Researcher: An aspartate lies among aromatic and other hydrophobic side chains at this site on a ketosteroid isomerase-like protein from Mucilaginibacter. The binder is a nanobody, numbered sequentially along its chain.

The target is: MTNKEIIAQVIEAFDNSDGATITSHMTDDVEWHMLGDQVYSGIETVKKFFNDNQDMKVTSSLKNHIIADGDTIVVNGEITCTISNGDLCNMYYCDIYELENFRIKKLTSYIVDKKG

The starting nanobody is: QVQLQESGGGLVQAGGSLRLSCAASGTTFRIYEMGWYRQAPGKEREFVATIRSNGRIKYADSVKGRFTISRDNAKNTVYLQMNSLKPEDTAVYYCAVERISRFIFQYWGQGTQVTVSS

Predicted starting complex, target first:
């Protein structure tokens, strides 16, 4: 299974809010850099993040590109979520995955709110 | 972890006014949207008013013209000025915030009771 195939499974798990599958592909010392927010360091911290945020609701997802170069995979796309007041929130994302031994060692996430 | 604390609820006669406030603490992360929701006994929680970080405001039709939402970004605090209160406005009022991260996440306060007597 290639790094690109592994990340394809991970991005599908993101769309399904499947934190267990996402974290199964991470190293114990993983770092998740959510730029403009915070850094989550270590697998237990990332697991806690997903456990604390189980109510996320993605209503649509579009994957524009998946670009692989060795142990670095770049995915960009668009997601739509329904927020509590009934409005849609539309975002662009770019995720950079850096793998070690077929597991995610670092994930860097860029998010941009679409004007709405 | 984000903590939200509502205040300003209470008992008021119909036609009266109350001002709710809600302070968000426990983080410096960017708050996308702050708002107010309410739940009357035996009913589902309903949207009341929201205000985005860019200033965009939305009101439920039932409160439009009577309620005013505002926020103080320096204090991470949202306010709801409730005028011309009606018995139908009786509910537990909840503060909520939505954070921008890799996803949008929502955090809820404990609620404050507003009771409007006839």
């Amino acid at each position: 299974m290639t790094n690109k195939e592994i990340i394809a499974q991970v991005i599908e798990a993101f769309d399904n809010s499947d934190g267990a599958t996402i974290t199964s592909h991470m190293t114990d010392d993983v770092e998740w850099h959510m730029l403009g927010d915070q850094v989550y360091s270590g697998i237990e911290t990332v697991k806690k993040f997903f456990n604390d945020n189980q109510d996320m609701k993605v209503t649509s997802s579009l994957k524009n590109h998946i670009i692989a170069d060795g142990d670095t995979i770049v995915v960009n796309g668009e997601i739509t979520c329904t927020i509590s007041n009934g409005d849609l929130c539309n975002m662009y994302y770019c995720d950079i995955y850096e793998l070690e031994n077929f597991r995610i060692k670092k994930l860097t996430s860029y998010i941009v709110d679409k004007k709405g | 972890q984000v903590q939200l604390q509502e205040s300003g609820g209470g008992l008021v006669q119909a036609g009266g006014s109350l001002r709710l406030s809600c302070a968000a603490s426990g983080t410096t992360f960017r708050i996308y949207e702050m708002g107010w929701y309410r739940q009357a006994p035996g009913k589902e929680r309903e949207f009341v008013a929201t205000i985005r970080s860019n200033g965009r405001i939305k009101y439920a039709d039932s409160v439009k013209g009577r309620f005013t939402i505002s926020r103080d970004n320096a204090k991470n605090t949202v306010y709801l000025q409730m005028n011309s209160l009606k018995p139908e406005d009786t509910a537990v009022y909840y503060c909520a915030v939505e954070r921008i991260s890799r996803f949008i996440f929502q955090y809820w306060g404990q609620g404050t009771q507003v009771t409007v007597s006839s």

Modeller: Every structure and effect here is computed, not measured. Each candidate alters the best design so far and is compared with it.

Researcher: What's the verdict on Y32D, in CDR1?

Modeller: Unfavourable, with weaker predicted binding. The binder's Tyr32 rests against target Cys89 and Asp113. Aspartate may lose that packing and repel Asp113, but its pose is uncertain.

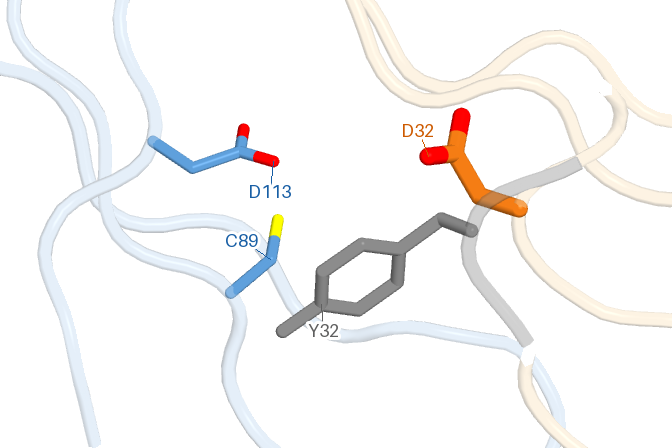
Y32D near Cys89 and Asp113, with the old side chain gray, the new orange and target residues blue. The close-ups each come from a single predicted structure, whose polar contacts are dashed; the text counts only contacts that most of the models share.

Researcher: Does R102F, in CDR3, push predicted affinity up or down?

Modeller: Down. Arg102 packs against target Trp32 and Tyr93 and forms a salt bridge with Asp95, the aspartate you mention. Phenylalanine cannot pair with that charge, a plausible cause, though no reliable pose emerges.

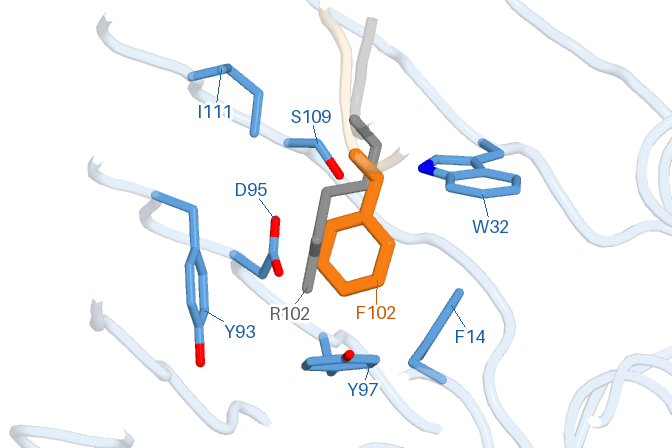
R102F with target Trp32, Tyr93 and Asp95.

Researcher: Verdict on K58R, in CDR2?

Modeller: Predicted to be detrimental. Lys58 hydrogen-bonds to the target's Asn85 backbone and pairs with Asp87. Arginine keeps the charge, so shape may matter, but its placement is unresolved.

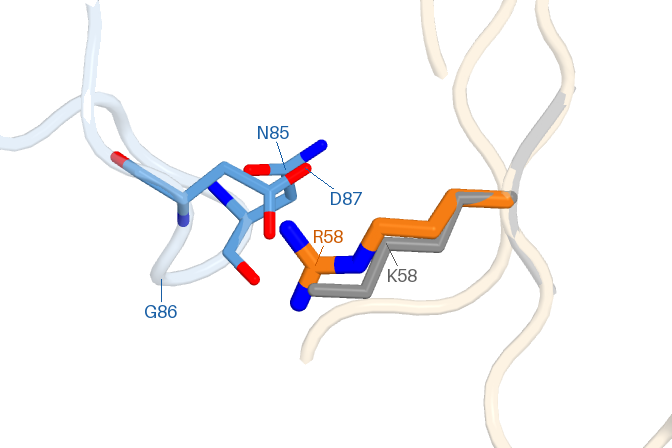
K58R laid onto the earlier pose, near target Asn85 and Asp87.

Researcher: With R102G, is modelled binding tightened or loosened?

Modeller: Greatly loosened, with no dependable pose. Glycine offers neither arginine's charge nor its packing, which may be why it fares worse than phenylalanine.

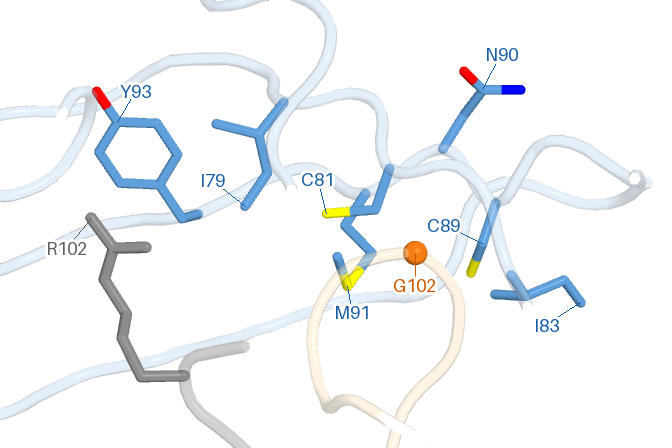
R102G laid onto the earlier pose, with target Cys89, Met91 and Tyr93.

Researcher: What's the verdict on F29R, in CDR1?

Modeller: Favourable: predicted binding improves, so it stays. Phenylalanine only grazes target Asp37, whereas arginine hydrogen-bonds to its backbone. The binder's Arg30 also gains a salt bridge to target Asp113, so the benefit may be partly indirect.

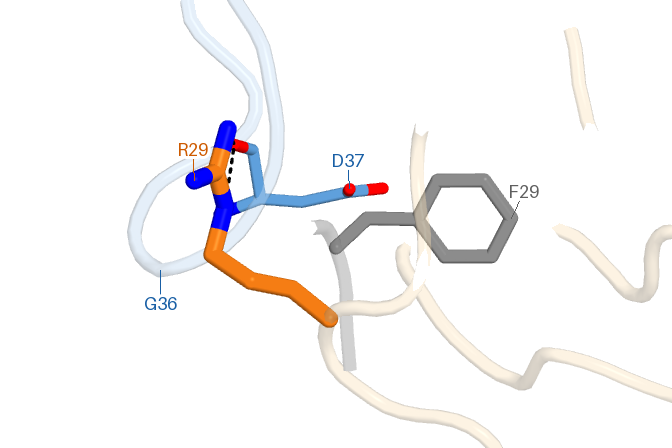
F29R beside target Gly36 and Asp37.

Researcher: I'd welcome your opinion on R29L with R56F, in CDR2. Affinity up or down?

Modeller: Down, in the prediction. The arginines' hydrogen bonds to the backbones of target Asp37 and Gly116 give way to glancing contacts, and binder Arg30 loses its salt bridge. Either substitution could be responsible.

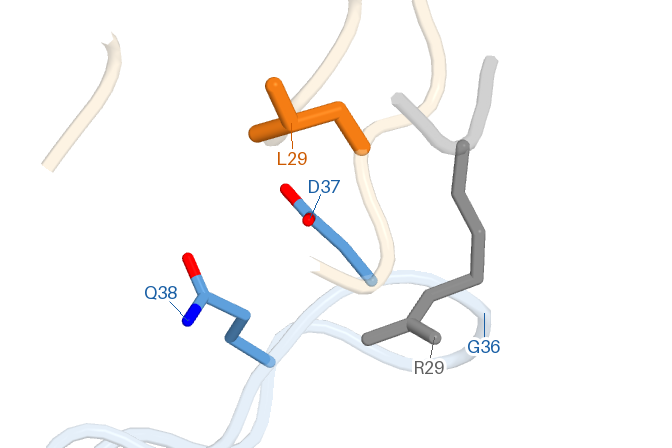
R29L near target Gly36, Asp37 and Gln38.

Researcher: Verdict on R56I with E98H, in CDR3?

Modeller: Predicted to be about neutral, and neither is kept. Isoleucine gives up the bond to target Gly116. Histidine, like glutamate, touches target Ile83 and hydrogen-bonds to Ser84, though no longer to its backbone. The lost bonds look dispensable, unless the effects cancel.

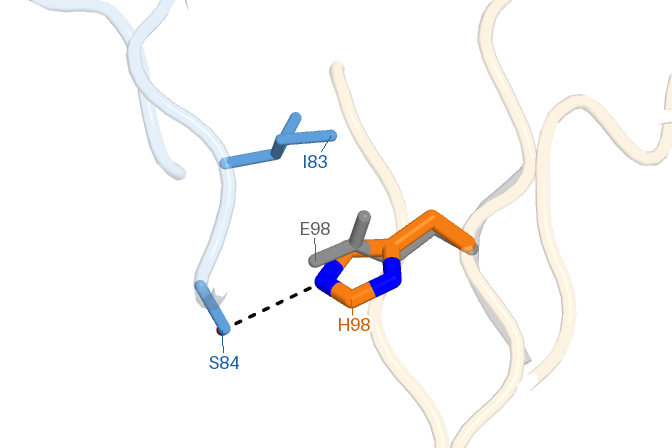
E98H beside target Ile83 and Ser84.

Researcher: With T27N in CDR1 and I100L in CDR3, is binding tightened or loosened?

Modeller: Tightened, by the look of the model, and both carry forward. Asn27 hydrogen-bonds to target Asp37, where threonine reached Gln38. Leu100 keeps isoleucine's hydrophobic contacts with target Cys89 and Met91 and adds Asp113. Their contributions can't be separated.

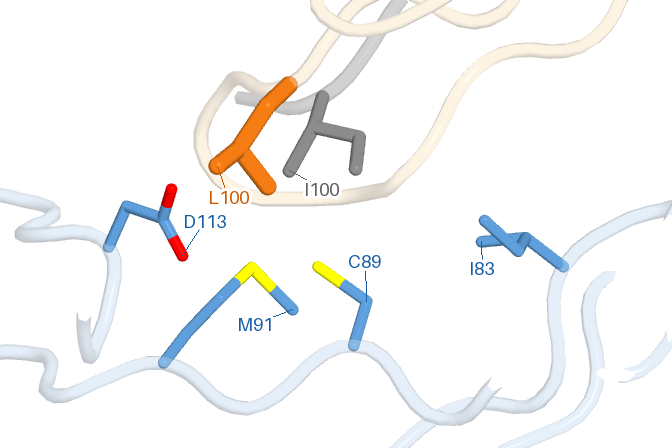
I100L with target Cys89, Met91 and Asp113.

Researcher: What's the verdict on N27Y with R52H, in CDR2?

Modeller: Unfavourable, with weaker binding expected. Tyrosine lies against target Asp37 and Gln38, bonding to the Asp37 backbone, while histidine drops Arg52's salt bridge to target Asp87. Either the added bulk or the lost charge could matter.

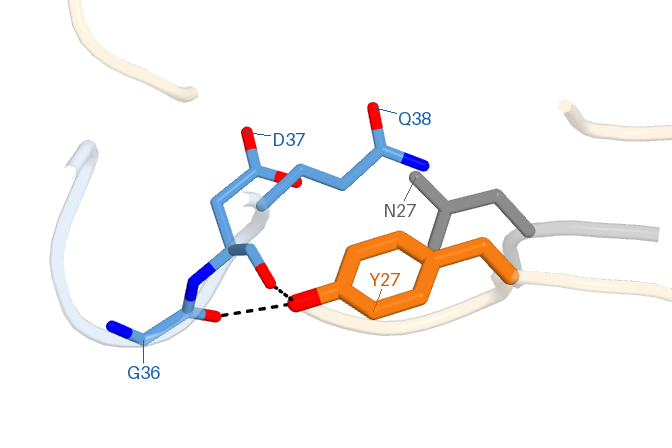
N27Y beside target Asp37 and Gln38.

Researcher: Does Q106E, in CDR3, move affinity up or down?

Modeller: Neither direction, the model suggests, so it isn't adopted. Both side chains hydrogen-bond to target Ser84, and the new charge finds no partner.

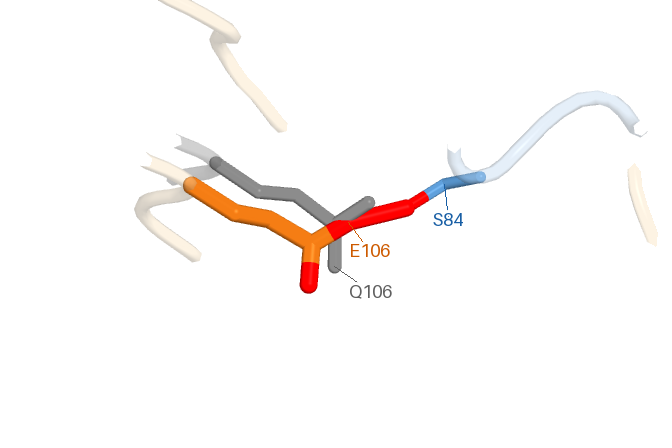
Q106E beside target Ser84.

Researcher: Verdict on E98V together with Q106E?

Modeller: Predicted to be beneficial, and both stay. Val98 trades glutamate's bonds to target Ser84 for packing against Ile83. Glu106 now bonds to both Ser84's side chain and its backbone, and pairs with target Lys57. Since Q106E alone is neutral, valine seems needed, perhaps because it frees Ser84 and removes a competing negative charge.

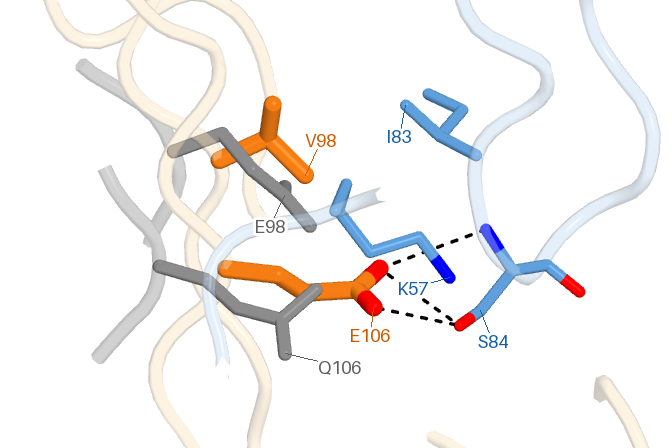
E98V and Q106E with target Lys57, Ile83 and Ser84.

Researcher: With N27Y and T50D, in CDR2, is modelled binding tightened or loosened?

Modeller: Much loosened. Tyrosine keeps a hydrogen bond to target Asp37 but loses asparagine's bond to Gln38. Asp50 still bonds to target Asn85, yet lacks threonine's packing and sits near the like-charged Asp87. Repulsion is plausible, although tyrosine appears in both unfavourable pairings.

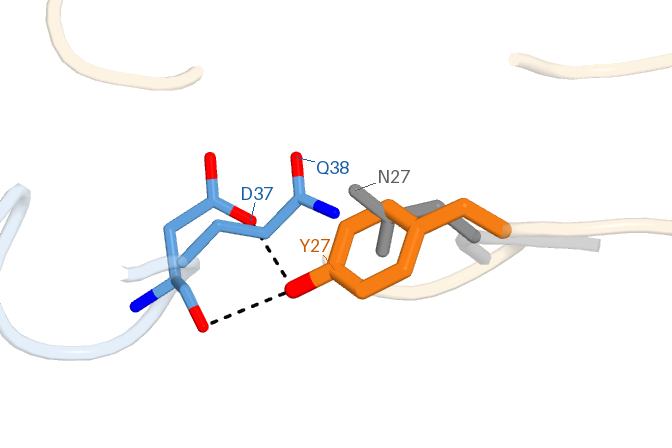
N27Y with target Asp37 and Gln38.

Researcher: What's the verdict on R29P with F103G, in CDR3?

Modeller: Neutral. Predicted binding is about unchanged, and neither is retained. Proline loses target Asp37, and glycine abandons phenylalanine's packing against target Phe14, Trp32, Met34, Phe49 and Met56. Binder Arg102 picks up Phe14, but the contacts don't really explain this tolerance.

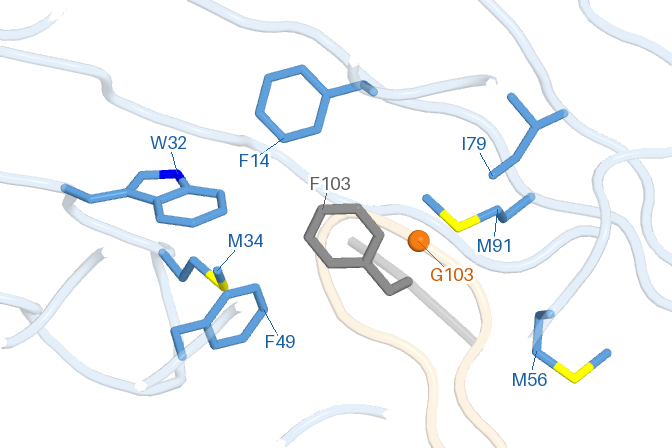
F103G among target Phe14, Trp32, Met34, Phe49 and Met56.

Researcher: Your opinion on I104V, in CDR3: affinity up or down?

Modeller: Up, as modelled, so it carries forward. Valine keeps target Lys57 and Cys81, exchanges Met91 for Thr59, and gains a backbone-to-backbone hydrogen bond with Lys57. Binder Glu106 gains another with target Asp55. The smaller side chain may let the loop settle closer.

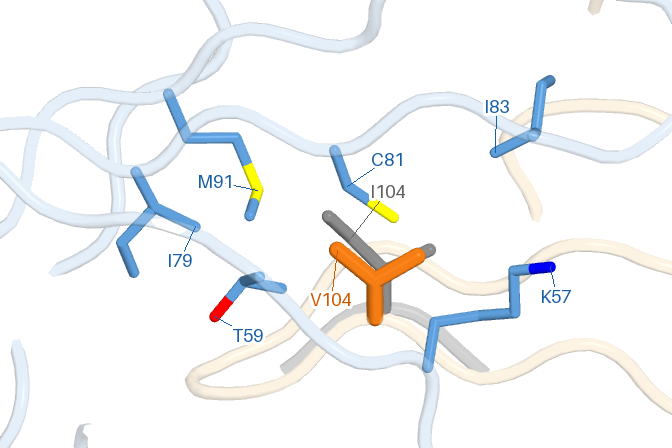
I104V with target Lys57, Thr59, Cys81 and Met91.

Researcher: Verdict on R102F with Y107F, also in CDR3?

Modeller: Predicted to be strongly detrimental. Phe102 finds hydrophobic neighbours, including target Phe14, Trp32 and Met34, but forfeits the Asp95 salt bridge. Phe107 loses tyrosine's contact with target Asp55. R102F alone is unfavourable in the starting design, so it probably contributes.

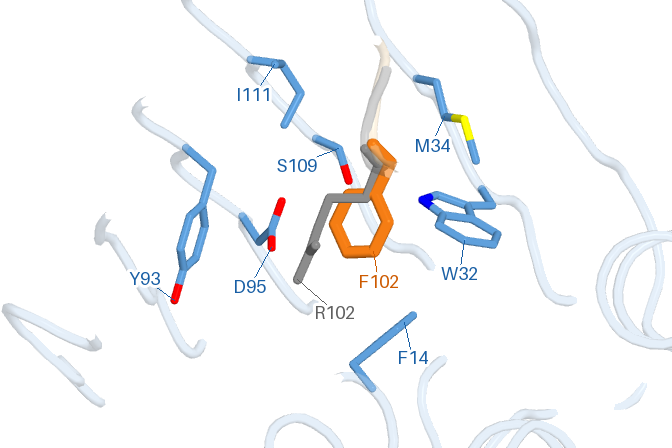
R102F with target Phe14, Trp32, Met34 and Asp95.

Researcher: With R52T, is modelled binding tightened or loosened?

Modeller: Seemingly neither, so arginine remains. Threonine loses the salt bridge to target Asp87 and makes no lasting contact. Binder Lys58 also pairs with Asp87, which may make Arg52 redundant. That shifts suspicion towards tyrosine in the N27Y and R52H candidate.

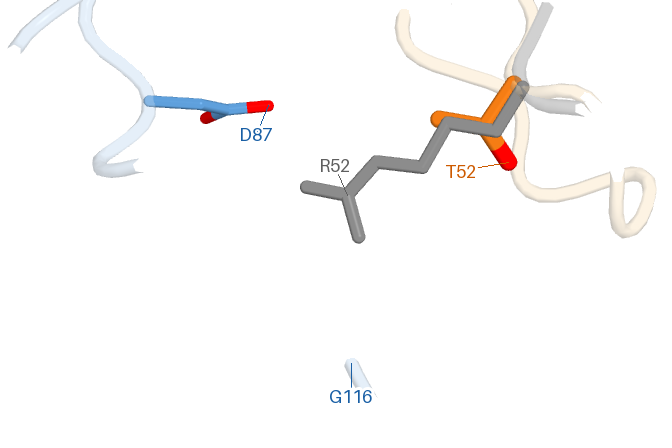
R52T with target Asp87 and Gly116.

Researcher: What's the verdict on V98M?

Modeller: Unfavourable, with much weaker predicted binding. Both residues touch target Ile83, but elsewhere binder Arg29, Arg30 and Leu100 lose contacts. The longer side chain may disturb how the loops sit, though the local contact doesn't show why.

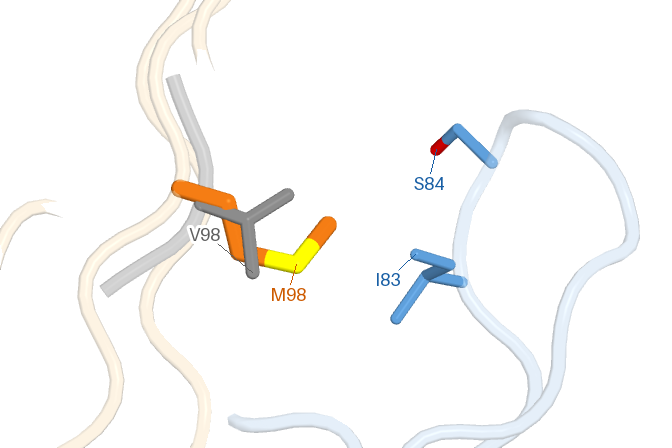
V98M beside target Ile83 and Ser84.

Researcher: Does E106D push predicted affinity up or down?

Modeller: Sharply down. Aspartate still hydrogen-bonds to target Ser84, but loses the Lys57 salt bridge and the bonds to the Asp55 and Ser84 backbones. One carbon shorter, it probably can't span these partners.

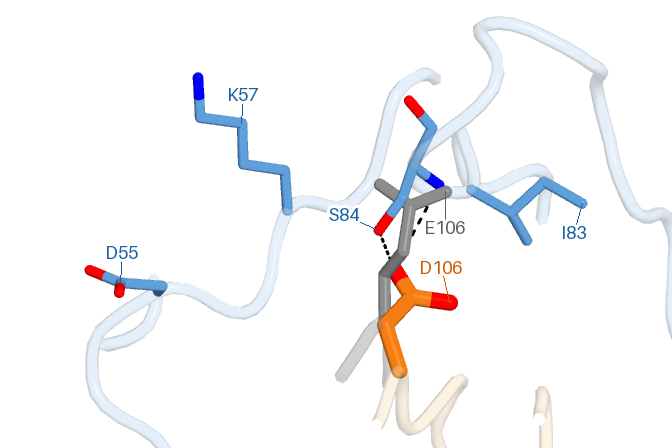
E106D with target Asp55, Lys57 and Ser84.

Researcher: Which design is best overall, and what does this target want?

Modeller: The one carrying T27N, F29R, E98V, I100L, I104V and Q106E. It has a confidently modelled interface and is predicted to bind far better than the start.

Its sequence is: QVQLQESGGGLVQAGGSLRLSCAASGNTRRIYEMGWYRQAPGKEREFVATIRSNGRIKYADSVKGRFTISRDNAKNTVYLQMNSLKPEDTAVYYCAVVRLSRFVFEYWGQGTQVTVSS

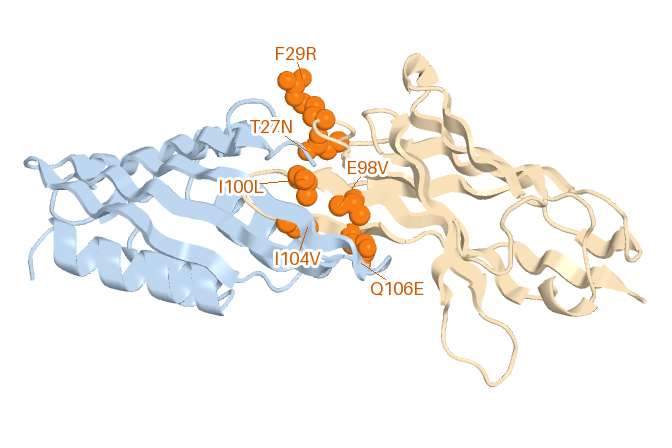
The final complex, with the target pale blue, the binder pale orange and substituted side chains as orange spheres.

Modeller: The predictions favour a CDR3 with two well-placed charges: Arg102 against target Asp95, and Glu106 reaching target Lys57 and Ser84. Around them, they favour compact valines at binder positions 98 and 104, against target Ile83 and Cys81 respectively. Leu100 covers target Cys89 and Met91, though its own effect is never isolated. Binder Phe103 fills a hydrophobic patch, yet may be dispensable.

In CDR1, they favour Tyr32 against target Cys89 and hydrogen-bond donors at 27 and 29 near target Asp37, although proline at 29 is tolerated alongside F103G. In CDR2, Lys58 and Thr50 suit the target's Asn85 and Asp87 loop, while Arg52 looks optional.

They argue against phenylalanine or glycine at binder position 102, aspartate at 32 and possibly 50, and probably tyrosine at 27. Even conservative substitutions need care: K58R, V98M and E106D preserve charge or hydrophobicity, yet all weaken predicted binding.